# Fitting a nanobody to a bacterial GST N-terminal domain

How can one binder satisfy a surface that mixes aromatic rings, aliphatic side chains, arginines and exposed backbone? Burying the nonpolar groups is generally favorable, but every polar group taken out of water needs a replacement partner. This is the problem posed by a patch of helices and loops on our target, a bacterial GST N-terminal domain-containing protein.

Target sequence: MECLGPAEEPAKDHLALYYFDGCPFCVRVMRAIDTLRLNVELRNIYENREYLNELREVRGRTTVPVLRITSADGEDRWMPESADIVRYLQATYGQAAA

Starting nanobody: DVQLVESGGGLVQAGGSLRLSCAASGFTLSDYLMYWGRQAPGKGREWVSDILPFPDVIYYASSVKGRFTISRDNAKNTLYLQMNNLKPEDTALYYCVKDALGYDGRGETVWGQGTQVTVSS

Modelled complex:
Amino acid sequence: MECLGPAEEPAKDHLALYYFDGCPFCVRVMRAIDTLRLNVELRNIYENREYLNELREVRGRTTVPVLRITSADGEDRWMPESADIVRYLQATYGQAAA
Amino acid sequence: DVQLVESGGGLVQAGGSLRLSCAASGFTLSDYLMYWGRQAPGKGREWVSDILPFPDVIYYASSVKGRFTISRDNAKNTLYLQMNNLKPEDTALYYCVKDALGYDGRGETVWGQGTQVTVSS
């Protein structure tokens, strides 16, 4: 019987997804997050102007989804495009089929 | 062709009001994130106000909140910025922008050419 324990990983990247409710491309990413059982902070641009401003300041545009990947040493990587995000999540956190 | 044409700028004394218009063609304005930005001489661009579609959510920069009001008239496919209690620091080229919200980083961001607002003290 497998225990439902807490997160087991040591220092690893912090993931935040910039999105809004009802965005089809955002849903694609969220399904991947659910399938991979990842802990991703959800940042809804309809609920907080600061999330919208961050996208504009960094990317020059407000399109979503965008995955923000913050490494343990504080470096940020901003990844647009749902297909690229899903590919990254699967490649980085996916496991070989058991 | 997608176009945004701003109008309504001009010279106004401090404390005065102006209403800017942004006439959109080639797309339905209410389907997209629309915003007003401004650029003062020698400064970077500043985001002034946003209107996000369905449901409509409106944001303002702290520097204009309470003085400026964004709105749109869907029948005329036109975005507005009502600017009250204008200050010399509001002097800038004002432009509207269509952004491709929820188009996966694809889709085209379109910029108007802008309308000049000059506020004298």

All structures and binding effects here are model predictions, and experiments might show something different. Residues are numbered sequentially along each chain, not by an antibody convention. Each candidate is made from, and compared with, the best design so far, called the parent sequence.

## 1. D50M/T109E

D50M/T109E is predicted to bind far worse than the starting nanobody. In the parent sequence, Asp50 of CDR2 forms a salt bridge with target Arg56 and rests against target Leu52, while Thr109 of CDR3 only grazes target Arg61. The candidate cannot be placed reliably on the target, so its new contacts are unknown. Methionine cannot make a salt bridge, which is a plausible cause, but the effects of the two substitutions are not separated.

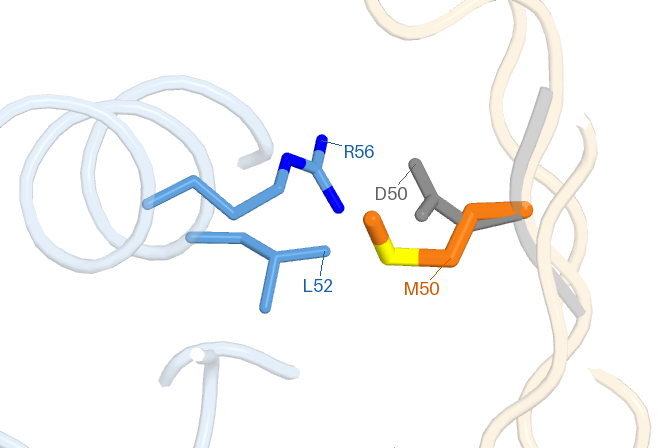
D50M laid onto the parent pose near target Leu52 and Arg56, with the old side chain gray, the new one orange and target residues blue. These views use one predicted model apiece and draw its polar contacts as dashes; the description keeps to bonds found in a majority of the models.

## 2. L33Y/P53V

The calculation strongly disfavors L33Y/P53V. Leu33 in CDR1 lies against target Leu52 and Thr62, and the backbone of Pro53 in CDR2 hydrogen-bonds to target Tyr46. No dependable binding geometry emerges for the candidate. Tyrosine may be too bulky for the space, or removing proline may loosen the loop.

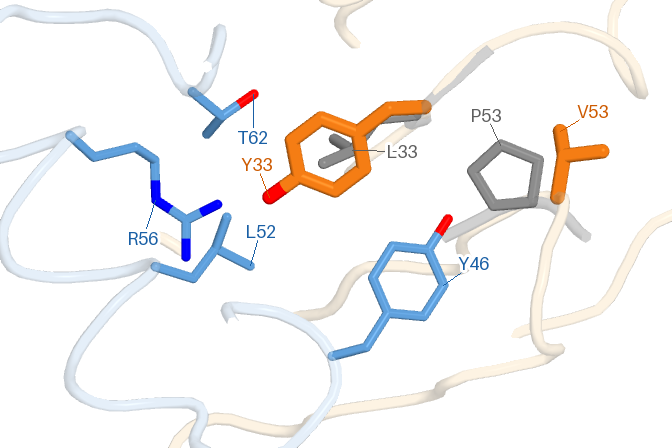
L33Y/P53V superimposed on the parent pose, with target Tyr46, Leu52, Arg56 and Thr62.

## 3. Y103Q/T109V

With Y103Q/T109V, both in CDR3, predicted binding is improved. Binder position 103 makes only glancing contact with target Phe25 and Val64, whether it holds tyrosine or glutamine. Binder Val109, however, settles against target Arg61, which threonine hardly reached. Elsewhere, a hydrogen bond from the backbone of binder Tyr60 to target Arg49 is lost.

Valine has a methyl where threonine has a hydroxyl, and this may suit the hydrocarbon portion of arginine. Neither substitution is tested alone, so the credit belongs to the pair, and both are carried forward.

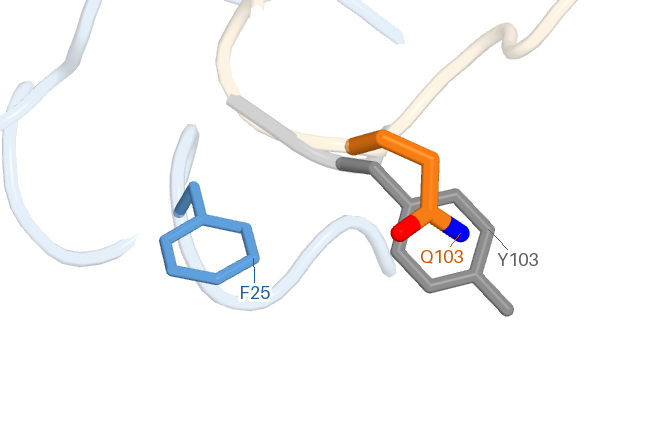
Y103Q beside target Phe25.

## 4. Y35R

Y35R is expected to hurt binding severely. Tyr35 of CDR1 lies against target Arg56, and with arginine in its place the modelled complex is uncertain. An aromatic ring is a good neighbor for a guanidinium group, whereas a second positive charge probably repels it.

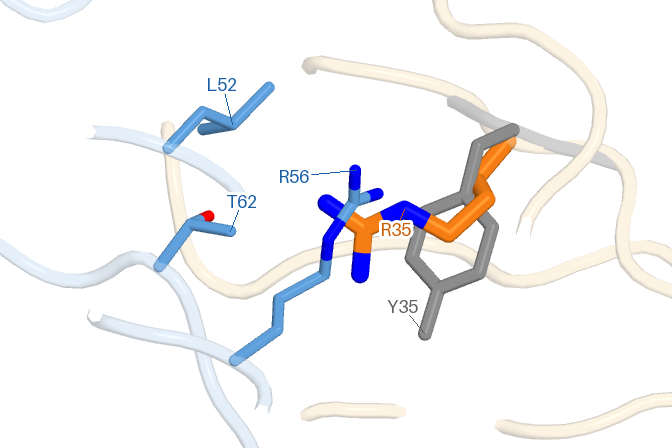
Y35R laid onto the parent pose near target Leu52, Arg56 and Thr62.

## 5. P55Y

The P55Y candidate is expected to be a stronger binder. Tyrosine keeps the contact that this CDR2 proline made with target Tyr46 and adds a hydrogen bond to the backbone of target Asp21. Nearby, binder Phe54 now meets target Phe20, while binder Leu101 leaves that ring and binder Leu33 loses touch with target Thr62.

Tyrosine seems to do two jobs here, offering a ring for packing and a hydroxyl that can reach exposed backbone. It joins the parent sequence.

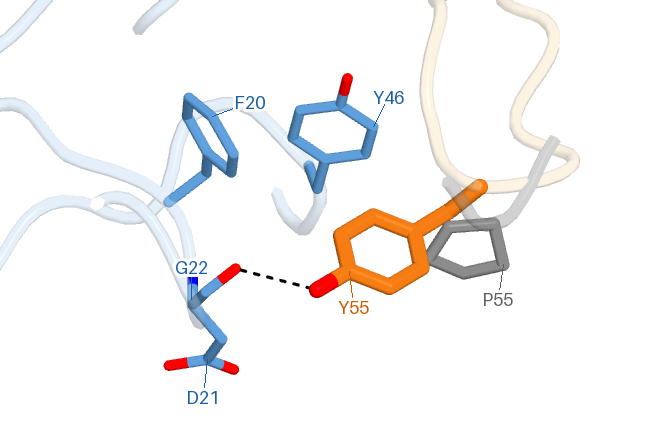
P55Y with target Phe20, Asp21, Gly22 and Tyr46.

## 6. Y35R/L101I

Predicted binding is greatly reduced by Y35R/L101I. In the parent sequence, binder Tyr35 contacts target Arg56, and Leu101 of CDR3 now rests on target Thr62. The candidate yields no trustworthy arrangement to compare with these. Because Y35R alone is already strongly disfavored, this result says little about isoleucine at binder position 101.

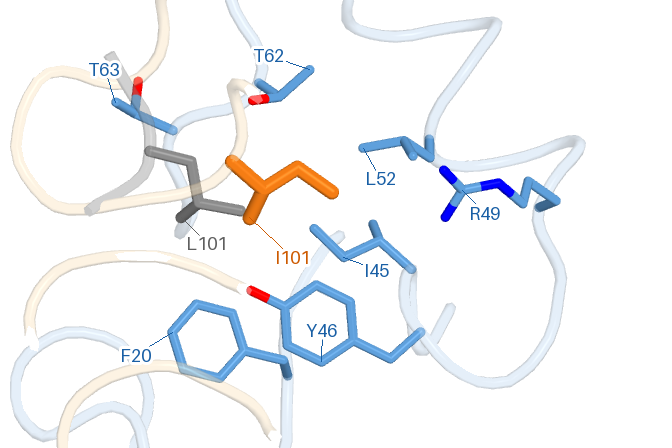
L101I among target residues including Phe20, Ile45, Tyr46 and Thr62.

## 7. F54K

F54K is predicted to bind much worse. Phe54 in CDR2 sits against target Phe20, and the lysine variant has no well-defined placement. The likely cost is the exchange of a contact between aromatic rings for a flexible, charged side chain that prefers water.

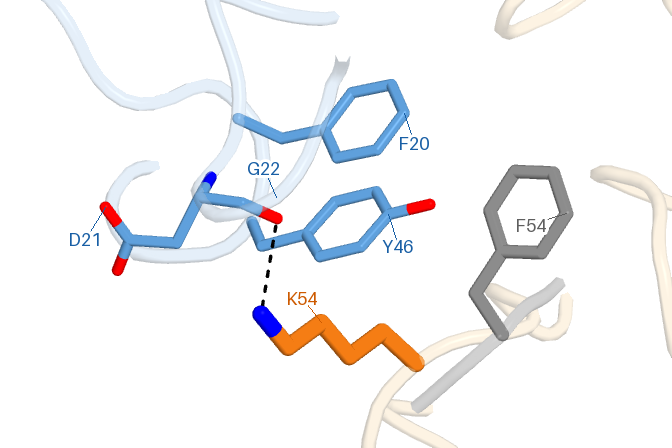
F54K near target Phe20, Asp21, Gly22 and Tyr46.

## 8. Y59W/D99G

Y59W/D99G is heavily disfavored by the calculation. Tyr59 of CDR2 hydrogen-bonds to the target backbone from Ile45 through Asn48 and lies against target Arg49 and Leu52. Asp99 of CDR3 contacts target Arg61 and Thr62, hydrogen-bonding to both the side chain and the backbone of the threonine.

The candidate's own contacts cannot be read with confidence. Tryptophan is larger than tyrosine and lacks its hydroxyl, and glycine removes the carboxylate entirely, so either substitution could dismantle a polar network.

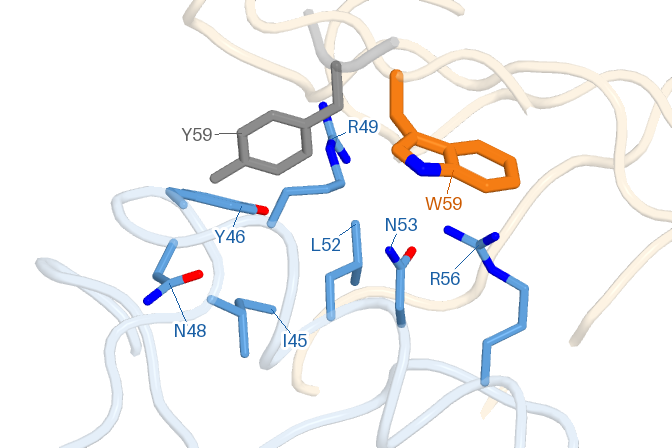
Y59W with target residues including Ile45, Tyr46, Asn48, Arg49 and Leu52.

## 9. L101Q

L101Q is expected to give a far weaker binder. Binder Leu101 touches target Thr62 in the parent sequence, but with glutamine no convincing complex appears. The two side chains are similar in size, which points to polarity as the problem: an amide may give up water here without finding hydrogen-bond partners.

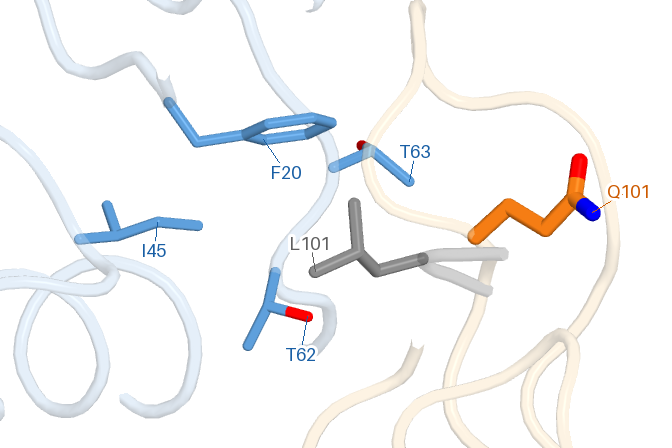
L101Q near target Phe20, Ile45, Thr62 and Thr63.

## 10. D50Q

For D50Q, predicted binding is sharply reduced. Binder Asp50 pairs with target Arg56 and touches target Leu52, while the position of the glutamine variant on the target is unresolved. Glutamine can still form hydrogen bonds, but it is longer and neutral. This single substitution supports what candidate 1 only suggests, that a short acidic side chain matters here.

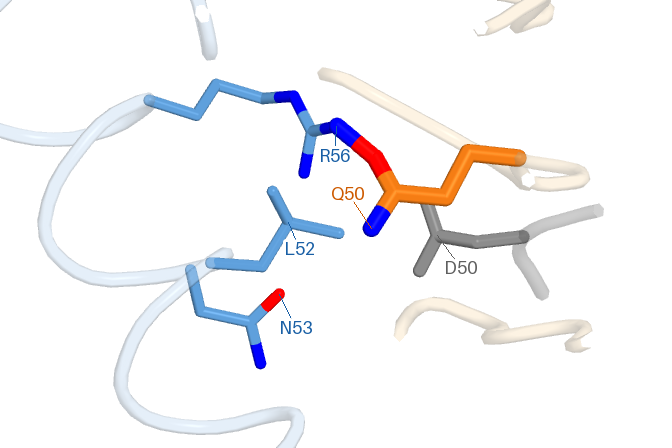
D50Q with target Leu52, Asn53 and Arg56.

## 11. L52F/L101G

L52F/L101G is expected to hurt binding greatly. The binder's Leu52, in CDR2, leans on target Tyr46, and its Leu101 on target Thr62. With no reliable model of the new interface, we can only infer that phenylalanine crowds its neighbors, or that glycine leaves a gap and makes CDR3 too flexible.

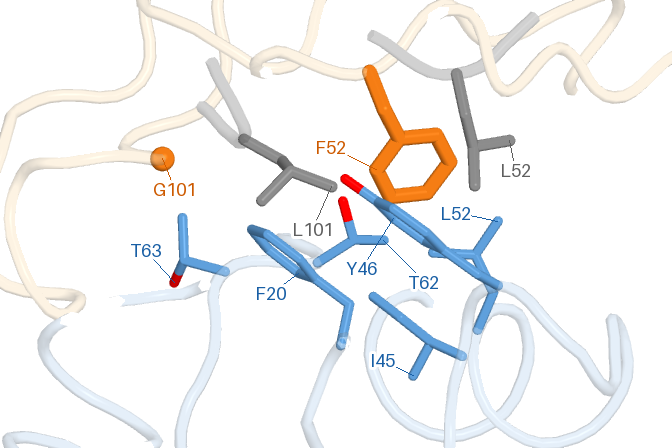
L52F/L101G among target residues including Phe20, Ile45, Tyr46 and Thr62.

## 12. D99N

The D99N candidate is predicted to bind far worse. Binder Asp99 hydrogen-bonds to target Thr62 and lies beside target Arg61, although without a salt bridge in this parent sequence. Asparagine has nearly the same shape, yet the variant finds no secure placement. It removes the charge and turns an acceptor oxygen into a donor group, which may spoil both the hydrogen bonds and the attraction to arginine.

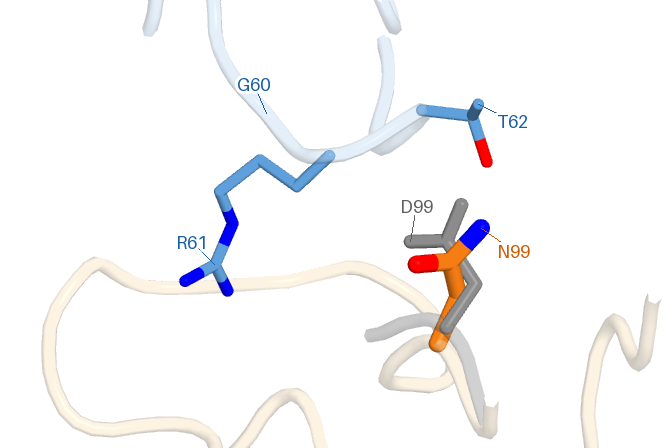
D99N overlaid on the parent pose beside target Gly60, Arg61 and Thr62.

## 13. L52M/Y55G

The calculation strongly disfavors L52M/Y55G. Binder Met52 still touches target Tyr46, as leucine did, but Gly55 keeps neither the tyrosine's packing on that ring nor its hydrogen bond to target Asp21. Binder Pro53 also loses its backbone hydrogen bond to target Tyr46, and binder Leu33 and Asp50 part from target Leu52.

Binder Leu33 and Leu101 regain target Thr62 and Phe20, respectively, but this evidently does not compensate. Losing the tyrosine is the more obvious explanation, though methionine may contribute.

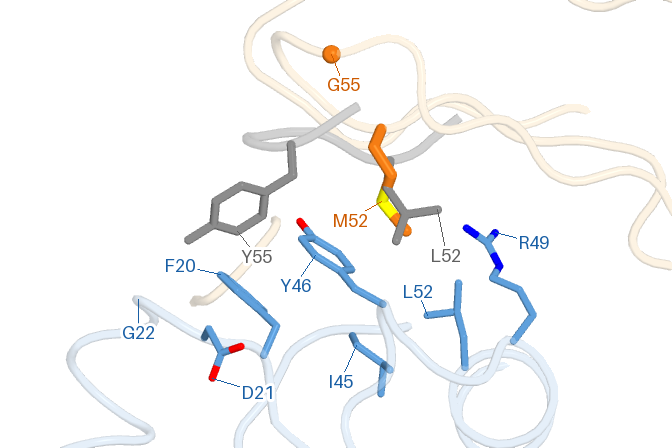
L52M/Y55G with target residues including Phe20, Asp21, Tyr46 and Leu52.

## 14. Y55E

Y55E is expected to be a much weaker binder. Glutamate still reaches target Tyr46, but the hydrogen bond to the backbone of target Asp21 disappears. A carboxylate cannot donate a hydrogen bond as a hydroxyl can, and it may be unwelcome near an acidic target residue. Merely touching the same neighbor does not make two side chains equivalent.

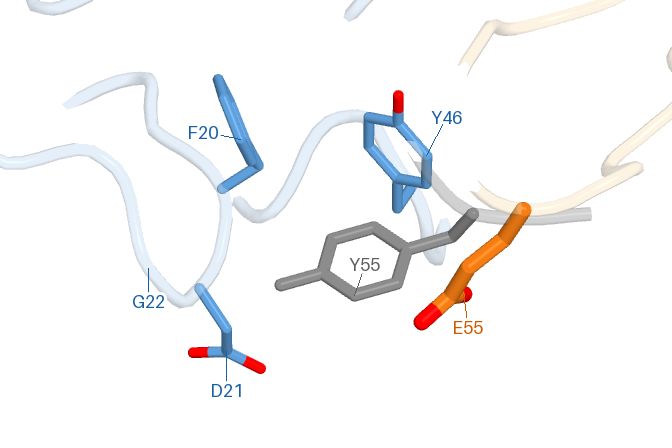
Y55E beside target Phe20, Asp21, Gly22 and Tyr46.

## 15. L33N/L101I

L33N/L101I is favored by the calculation. Binder position 33 trades nonpolar contact with target Leu52 for a hydrogen bond to target Thr62. Position 101 of the binder, previously against that threonine, now nestles among target Phe20, Ile45 and Tyr46 and makes a backbone-to-backbone hydrogen bond with target Val64.

The neighbors adjust too. Binder Asp99 regains the salt bridge to target Arg61 that it had at the start, and keeps its hydrogen bonds to target Thr62 while no longer packing against it. The backbone of binder Ala100 bonds to the same threonine, and binder Tyr55 gains packing against target Asp21.

The pair appears to match polar groups with the threonine and hydrocarbon with the nonpolar cluster, though neither substitution's share is isolated. Both enter the parent sequence.

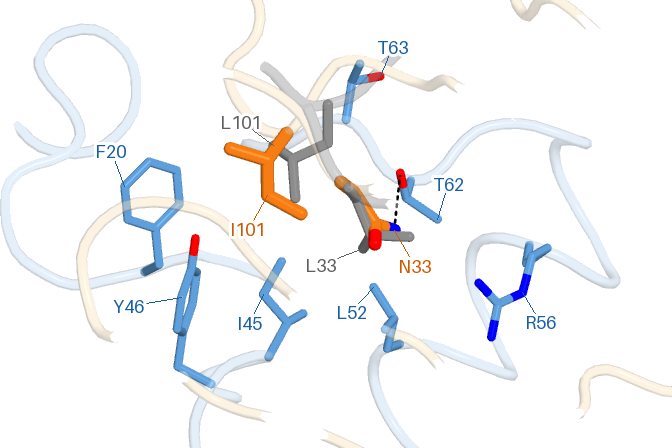
L33N/L101I with target residues including Phe20, Ile45, Tyr46, Leu52 and Thr62.

## 16. P53I

With P53I, predicted binding is reduced. Binder Ile53 preserves proline's backbone hydrogen bond to target Tyr46, so the differences lie elsewhere. Binder Tyr35 gains a hydrogen bond to target Thr62, and binder Asp50 a salt bridge with target Arg49. Binder Asp99 recovers packing on target Thr62 but gives up its salt bridge to target Arg61. Binder Tyr59 stops packing against target Asn48, and the backbone bond from binder Tyr60 to target Arg49, present again in the parent sequence, is lost.

These mixed changes do not clearly explain the result, although proline's rigidity may help to hold CDR2 in shape. The substitution is not kept.

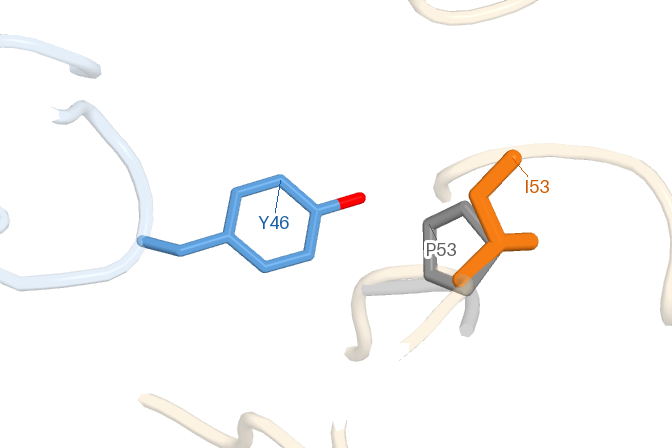
P53I next to target Tyr46.

## What this target wants from a binder

The best design is candidate 15, which carries L33N/P55Y/L101I/Y103Q/T109V. It is predicted to bind far better than the starting nanobody, with moderate confidence in the modelled interface.

Final sequence: DVQLVESGGGLVQAGGSLRLSCAASGFTLSDYNMYWGRQAPGKGREWVSDILPFYDVIYYASSVKGRFTISRDNAKNTLYLQMNNLKPEDTALYYCVKDAIGQDGRGEVVWGQGTQVTVSS

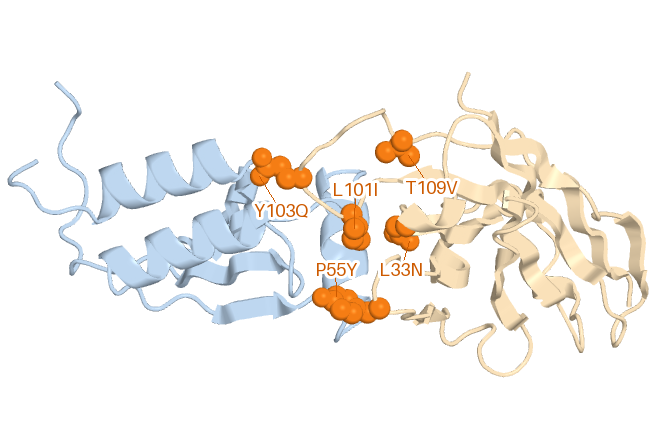
The whole final complex, with the target pale blue, the binder pale orange and side chains that differ from the start as orange spheres.

Over the target's Phe20, Ile45 and Tyr46, the predictions favor nonpolar and aromatic cover. The binder supplies it through Leu52, Phe54, Tyr55, Val57 and Ile101, with proline preferred to isoleucine at position 53. Where target backbone is exposed beside this patch, tyrosines at binder positions 55 and 59 combine packing with hydrogen bonding.

Opposite the target's arginines, the predictions favor short acids with packing alongside: binder Asp50, Tyr35 and Trp47 at target Arg56, and binder Asp99 and Val109 at target Arg61. Target Thr62 receives polar partners in binder Asn33, Asp99 and the backbone of Ala100. The support for Asn33, Ile101, Gln103 and Val109 comes only from paired substitutions.

The clearest things to avoid in the binder, according to the predictions, are neutral amides in place of the acids at 50 and 99, arginine at 35, charged replacements for the rings at 54 and 55, and a polar side chain such as glutamine at 101.